The target is a cupin domain-containing protein, or possibly one domain of it, and the binder is a nanobody. All the structures and outcomes here come from computation, and none has been measured.

Target sequence: MPSARKETAPVTIDTPAYAARLVELGGFTVAYETIRIQHDAAPFFKGLPDDRCPCPHWGLVVAGQLTLHYSDHDETIEAGETYYAPAGHLPSSLAGTELITFSPTDQINEVNAVLAAN

Starting design: QVQLVESGGGLAKPGGSLRLSCVATGTLSNIIAMGWYRQAPGKDRELVAEIFRKHLLIYADSVKGRFTISRDDAKNAVYLQMSDLKSEDTAVYYCNIDDLRYIGKRYEQRNYWGQGTRVTVSS

In silico complex, binder last:
Amino acid sequence: MPSARKETAPVTIDTPAYAARLVELGGFTVAYETIRIQHDAAPFFKGLPDDRCPCPHWGLVVAGQLTLHYSDHDETIEAGETYYAPAGHLPSSLAGTELITFSPTDQINEVNAVLAAN
Amino acid sequence: QVQLVESGGGLAKPGGSLRLSCVATGTLSNIIAMGWYRQAPGKDRELVAEIFRKHLLIYADSVKGRFTISRDDAKNAVYLQMSDLKSEDTAVYYCNIDDLRYIGKRYEQRNYWGQGTRVTVSS
Repeated sequence: MPSARKETAPVTIDTPAYAARLVELGGFTVAYETIRIQHDAAPFFKGLPDDRCPCPHWGLVVAGQLTLHYSDHDETIEAGETYYAPAGHLPSSLAGTELITFSPTDQINEVNAVLAAN
Repeated sequence: QVQLVESGGGLAKPGGSLRLSCVATGTLSNIIAMGWYRQAPGKDRELVAEIFRKHLLIYADSVKGRFTISRDDAKNAVYLQMSDLKSEDTAVYYCNIDDLRYIGKRYEQRNYWGQGTRVTVSS
């Protein structure tokens, strides 16, 4: 499939706190994410290398604000900006943040298995 | 087949307390959310309280400070401690659990609802 849109992508999670729709395009998983409630994501990454996300992401902040926390610095991405998140990040965001994220499918599947168990 | 068994509803006076319990039976994979919704006569169903994953607690503004949600992972149970009850809390309360299942190299959410337990607060 050469293209996707948020409105028709399969729902993976849809809860009062967080929603995500995932579709695979060309060996990458595209995630349409909505963070409805601001929260600390660090507990969800327990069990990954250094308890941080090892999967690289390329993305767009559609609305709101994303902060990527690294061991030695933070990066803040505003609405309308594209970004690259190398391994070693923890995400946080304002309530109402919407993201489109591209990740290598095999790597993000390993991460998602850990997140699902937390 | 997953079933949610609710208990603890009933009649209370204003200022009173009730504790709702919901126990899931059957096989769940990874519970992503557990919570309580309510529906009063003539109104839409509304969120009362929810636990997202194991850490994020969400409360409706109308119950904040009066209600406490908790979960017991060993029993796949979720509880709602209701204190300082008001007539406006009168409703049927529904347990809701979202399970995240891994099938065919993708995750799929399954949503389960209880049958409801009635709470009546009257003088």

Numbering runs sequentially along each chain rather than following an antibody scheme. Target residues are always identified as such, and all others are the binder's.

In the starting design, CDR2 covers a largely nonpolar surface. Phe52 lies against target Thr15, Ala17, Tyr18 and Phe44. Arg53 meets target Phe44 and hydrogen-bonds to the backbone of target Leu115. His55 rests on target Pro43 and Phe44, Leu56 on target Ile37 and His39, and Ile58 on target Pro16, Ala17 and Ile37. Glu50 and the framework's Leu47 also touch target Pro16.

In CDR1, Asn30, Ile32 and Ala33 meet target Ala116, Ile13 and Thr15, respectively. In CDR3, Gln109 runs along the target strand from Thr12 to Asp14, hydrogen-bonding to its backbone. Leu100 contacts target Thr12, Ile13 and Ala116, and Tyr107 leans on the target helix at Asn112 and Ala116. This is the first working design, meaning the best so far, from which each mutant is made and against which it is judged.

Problem. What is the expected affinity change for the Arg53Ile, Lys105Ser mutant?

Solution. A large decrease is expected. Ile53 keeps the contact with target Phe44 but cannot make arginine's hydrogen bond to target Leu115. In CDR3, Ser105 grazes target Asn109, where lysine had no stable contact, and Leu100 leaves target Thr12. A rigid, branched side chain may fit poorly at 53, though the two edits cannot be separated. Neither is kept.

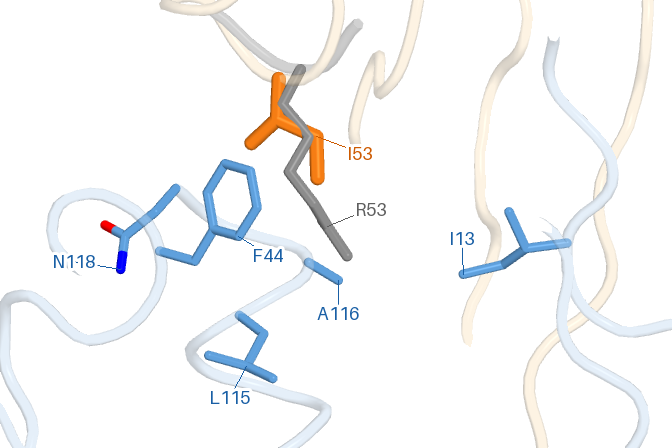
Arg53Ile near target Phe44, Leu115 and Ala116, with the old side chain in gray, the new one in orange and target residues in blue. These views use one predicted model apiece and draw its polar contacts as dashes; the description keeps to bonds found in a majority of the models.

Problem. Is Phe52Asn with Tyr107Gly positive, negative or null for affinity?

Solution. Strongly negative, by prediction. The mutant cannot be placed reliably on the target. Small, polar asparagine replaces the ring that spanned target Thr15, Ala17, Tyr18 and Phe44, while glycine removes the ring beside the target helix. Either loss of buried surface could be responsible, and the working design stands.

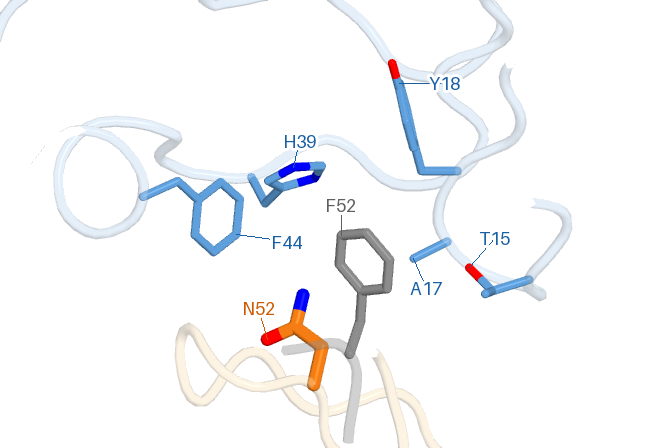
Phe52Asn, laid onto the earlier design's pose, with target Thr15, Ala17, Tyr18 and Phe44.

Problem. Does Arg53Gly improve binding to the target?

Solution. Yes, in the model it does. The hydrogen bond to target Leu115 goes, and Gly53 only brushes target Phe44 and Asn118. However, neighboring Lys54 gains a backbone-to-backbone hydrogen bond with target Asn118. Glycine's small size and flexibility probably let the loop settle against the end of the helix. Losing arginine's bond is therefore unlikely to explain the Arg53Ile mutant by itself. Gly53 is carried forward.

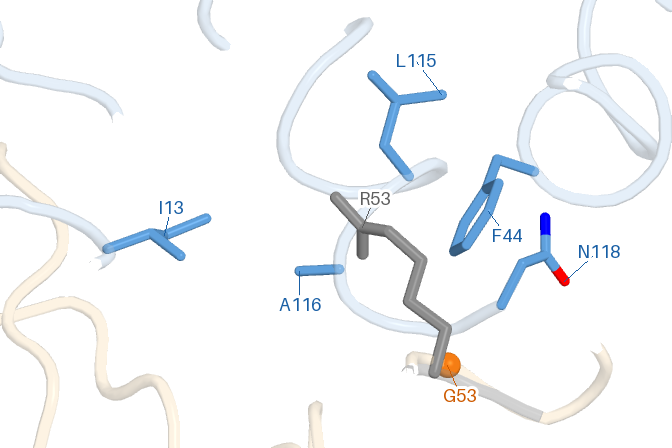
Arg53Gly with target Phe44, Leu115 and Asn118.

Problem. Is binding diminished in the Leu100Ser, Tyr107Phe mutant?

Solution. Yes, predicted binding is greatly diminished, and no dependable pose emerges. In the working design, Leu100 covers target Thr12 and Ile13, while Tyr107 only skims target Thr12 and the helix. Serine gives up a hydrophobic side chain and phenylalanine just a hydroxyl, so Leu100Ser is the likelier cause, though it is not tested alone. Both edits are dropped.

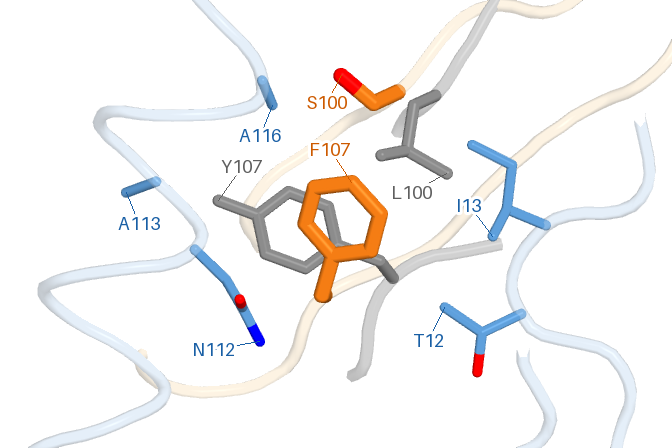
Leu100Ser and Tyr107Phe with target Thr12, Ile13, Asn112 and Ala116.

Problem. Can the His55Ile, Tyr107Asn mutant out-bind the working design?

Solution. No, it is predicted to fall far short, again without a trustworthy pose. His55 offers target Pro43 a flat ring, a common partner for proline, which isoleucine cannot imitate. Asparagine at 107 also has less reach toward the helix than tyrosine. Either change may matter, and neither is retained.

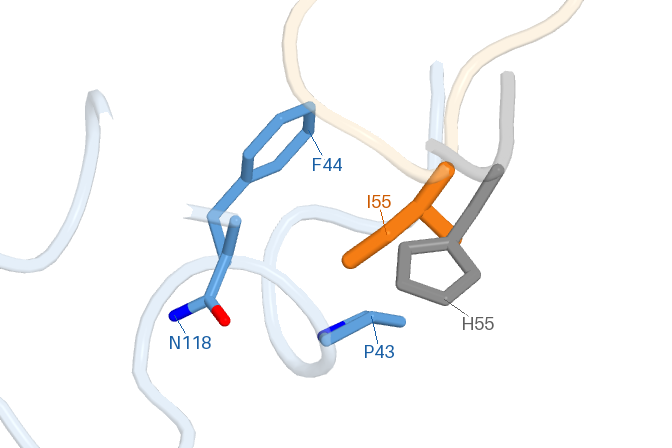
His55Ile with target Pro43 and Phe44.

Problem. Is Tyr107Trp expected to increase affinity?

Solution. Yes, an increase is expected. Where tyrosine made glancing contacts, tryptophan sits against target Asn112 and Ala113 and hydrogen-bonds to target Asn109. Tyr102 now also touches and hydrogen-bonds to that asparagine, although Gln109 loses some packing against target Asp14. The larger ring, with its NH donor, appears to fill the gap between CDR3 and the helix. Trp107 joins the working design.

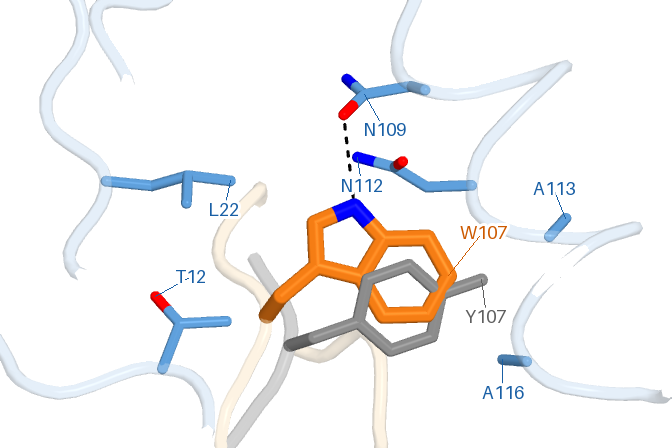
Tyr107Trp with target Asn109, Asn112 and Ala113.

Problem. What affinity change is expected from Asn30Gly with Leu100Ile?

Solution. A decrease is expected. Gly30 gives up asparagine's contact with target Ala116, and Ile100 holds target Ile13 but no longer reaches target Thr12. Phe52 picks up target Ile13, apparently without making up the difference. Both edited sites lose contact, so the cost cannot be assigned to one, and the pair is set aside.

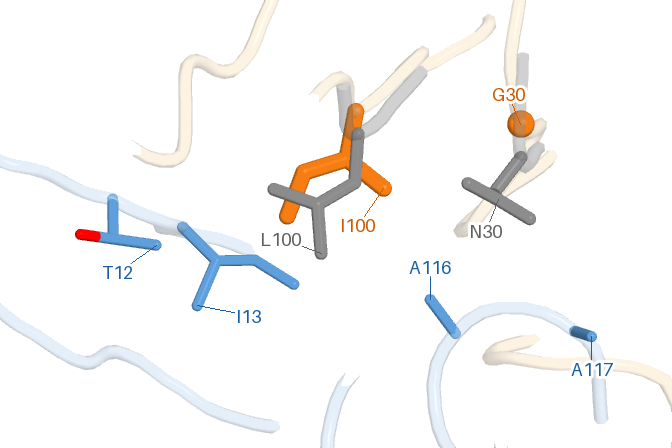
Leu100Ile and Asn30Gly with target Thr12, Ile13 and Ala116.

Problem. Does Glu50Lys with Gly53Ser rate as positive, negative or null for affinity?

Solution. The prediction is strongly negative, and the binder's placement becomes uncertain. Glu50 lies against target Pro16 with no salt bridge to the target, so its contacts do not explain why reversing the charge would hurt. Serine may instead crowd or stiffen the loop where glycine fits. The working design keeps Glu50 and Gly53.

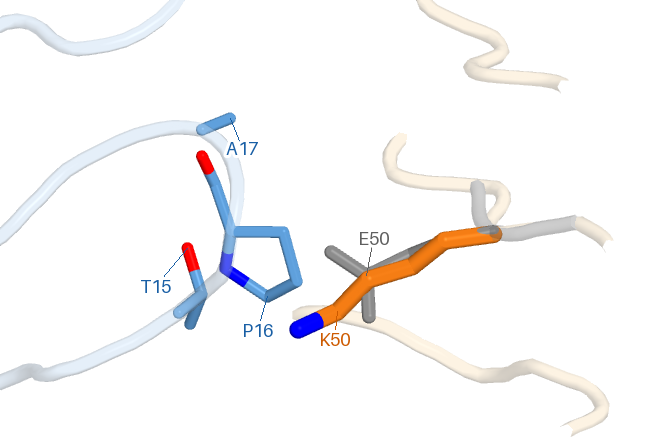
Glu50Lys, laid onto the earlier design's pose, with target Thr15, Pro16 and Ala17.

Problem. Does Tyr102Phe improve binding?

Solution. No, it is roughly neutral in the model. The CDR3 ring still rests on target Asn109, but the hydrogen bond disappears with the hydroxyl. That bond seems to be worth little, perhaps because water competes for it. Tyr102 stays.

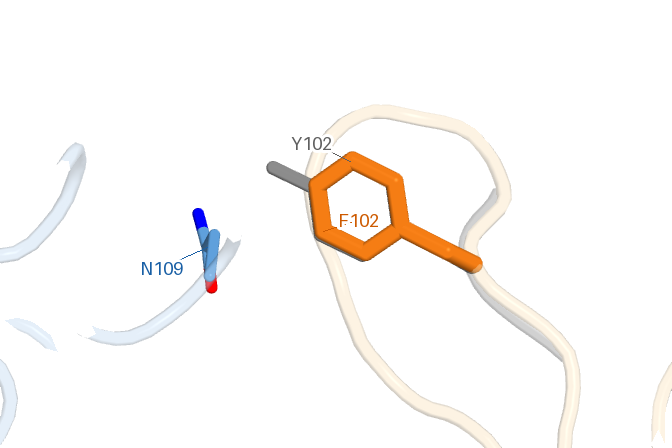
Tyr102Phe beside target Asn109.

Problem. Is binding diminished in the Leu56Val, Asn111Lys mutant?

Solution. No, it is predicted to be enhanced. Val56 preserves leucine's contact with target His39. Lys111 hydrogen-bonds to the backbone of target Asp14, where the shorter asparagine had no lasting contact. CDR2 also adjusts: Phe52 reaches target His39, His55 bonds to the backbone of target Asp40, and Ile58 meets target Pro16, while Lys54 loses its backbone bond with target Asn118. Lysine's reach and valine's compactness could each help, and both are carried forward.

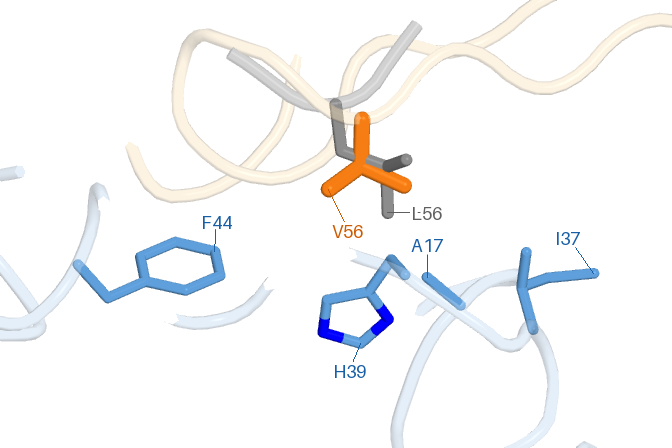
Leu56Val with target Ile37, His39 and Phe44.

Problem. Can the Phe52Leu, Arg106Val mutant out-bind the working design?

Solution. No, its computed binding is much weaker. Leu52 retains target Thr15, His39 and Phe44 but misses target Ala17 and Tyr18. His55 loses target Asp40 and Phe44, and Ile58 loses target Pro16, despite new contacts from Lys54, Val56 and Trp107. In CDR3, Val106 gives up only arginine's faint touch on target Pro10. The missing ring at 52 is the stronger suspect, and neither edit is kept.

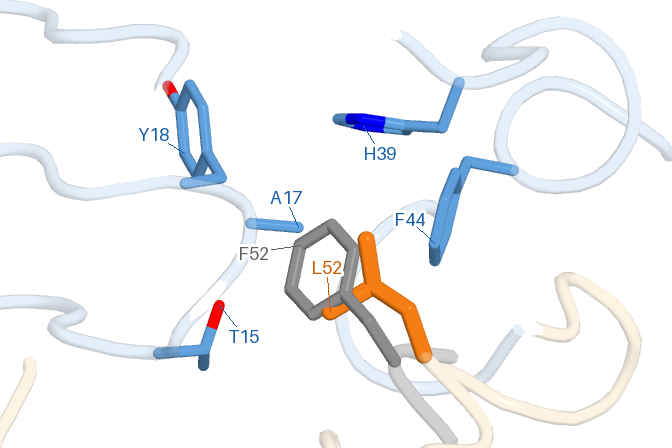
Phe52Leu with target Thr15, Ala17, Tyr18, His39 and Phe44.

Problem. Is Tyr102Arg expected to increase affinity?

Solution. No, little change is expected. Arginine stays against target Asn109 and trades the hydrogen bond for a salt bridge with target Glu110. The backbone of Lys105 gains a bond to target Asn109, but Gln109 loses its backbone pairing with target Thr12. These changes may cancel, and exposed salt bridges often add little. Tyr102 remains.

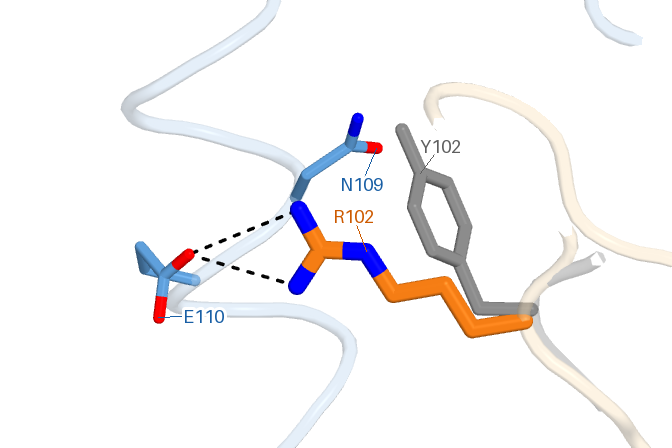
Tyr102Arg with target Asn109 and Glu110.

Problem. What is the expected affinity change for Lys54Gly with Leu100Val?

Solution. The model gives a large decrease. In the working design, Lys54 hydrogen-bonds to the backbone of target Ala117 and lies along target Asn118, and glycine does neither. The shorter Val100 scarcely reaches target Ile13, and Ile32 loses that residue too. The hold on both helix and strand loosens, so either edit could contribute. Both are discarded.

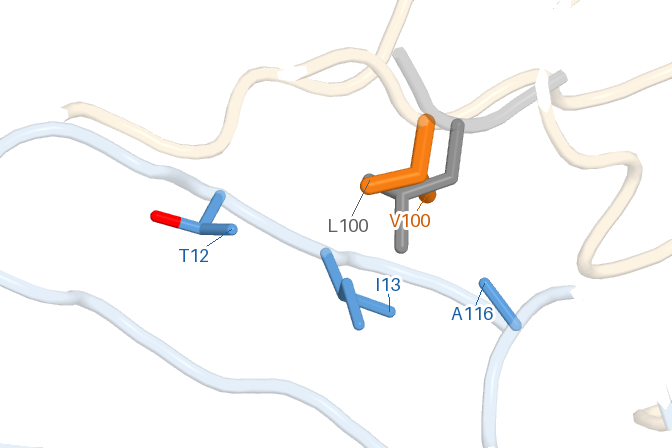
Leu100Val with target Thr12, Ile13 and Ala116.

Problem. Is Ile32Tyr with Tyr102Trp positive, negative or null for affinity?

Solution. Strongly negative, according to the prediction. Tyr32 loses isoleucine's contacts with target Ile13 and Ala116. Trp102 gives up the hydrogen bond but spreads over target Asn109, Asn112 and Ala113. Trp107 gains target Thr12, Ile13 and Ala116, while Phe52 leaves target His39 and Lys54 leaves the helix end. Tyrosine may be too bulky for position 32, or the new tryptophan may displace its neighbors. The working design is unchanged.

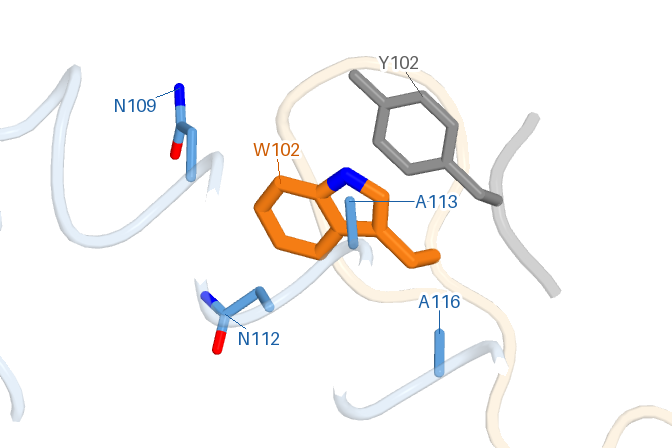
Tyr102Trp, with the old binder laid onto the new pose, beside target Asn109, Asn112 and Ala113.

Problem. Does Arg106Val alone improve binding?

Solution. No, predicted binding is about the same. Only the slight contact with target Pro10 disappears, which suggests that this position is peripheral. It also points to Phe52Leu as the main cause of the drop when the two were combined. Arg106 stays.

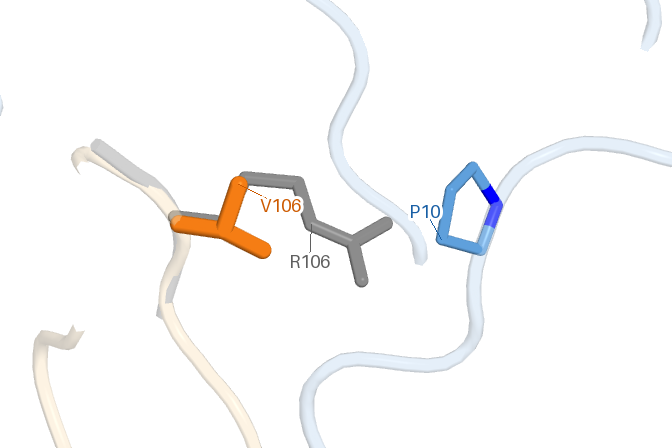
Arg106Val near target Pro10.

Problem. Is binding diminished in the Glu50Gln, Ile58Phe mutant?

Solution. Yes, the model has it sharply diminished, and the pose shifts. Gln50 is left only grazing target Pro16, and Phe58 keeps none of isoleucine's contacts with target Pro16, Ala17 and Ile37. Phe52 loses target Thr15, and Lys54 and His55 lose their hydrogen bonds to the target backbone. The ring may not fit where isoleucine does, although removing the charge at 50 could also matter. Neither edit is adopted.

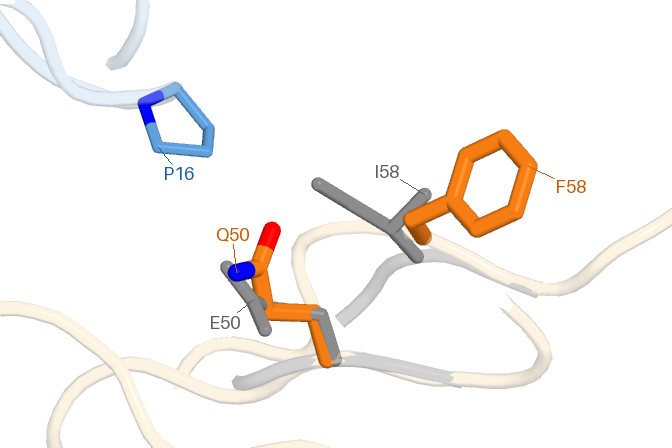
Ile58Phe and Glu50Gln, with the old binder laid onto the new pose, beside target Pro16.

The best design overall carries Arg53Gly, Leu56Val, Tyr107Trp and Asn111Lys. It is predicted to bind far better than the start, and its interface is modelled with confidence.

Final design: QVQLVESGGGLAKPGGSLRLSCVATGTLSNIIAMGWYRQAPGKDRELVAEIFGKHVLIYADSVKGRFTISRDDAKNAVYLQMSDLKSEDTAVYYCNIDDLRYIGKRWEQRKYWGQGTRVTVSS

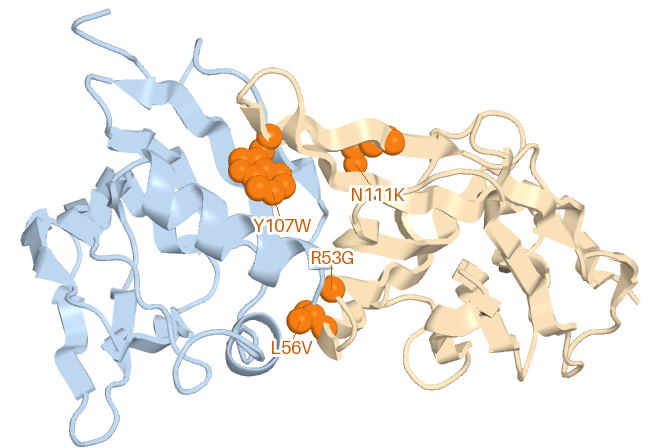
The whole final complex, with the target in pale blue, the binder in pale orange and side chains that differ from the start as orange spheres.

For this target, the predictions favor a broad aromatic ring at binder position 52, covering target Thr15, Ala17, Tyr18, His39 and Phe44. They favor glycine at 53, and tryptophan at 107 against target Asn109, Asn112 and Ala113. Val56 and Lys111 are favored as a pair, with the lysine joining Gln109 in bonding to the backbone of the target strand.

On the less direct evidence of paired edits, the predictions also favor keeping Ile32 and Leu100 over target Ile13, Glu50 and Ile58 at target Pro16, Asn30 and Lys54 at the helix end, and His55 against target Pro43. Position 102 tolerates phenylalanine or arginine, and 106 tolerates valine, without predicted gain. The changes to avoid are shrinking 52 and, more tentatively, shortening 100 or 107, restoring a side chain at 53, or putting large rings at 32 and 58.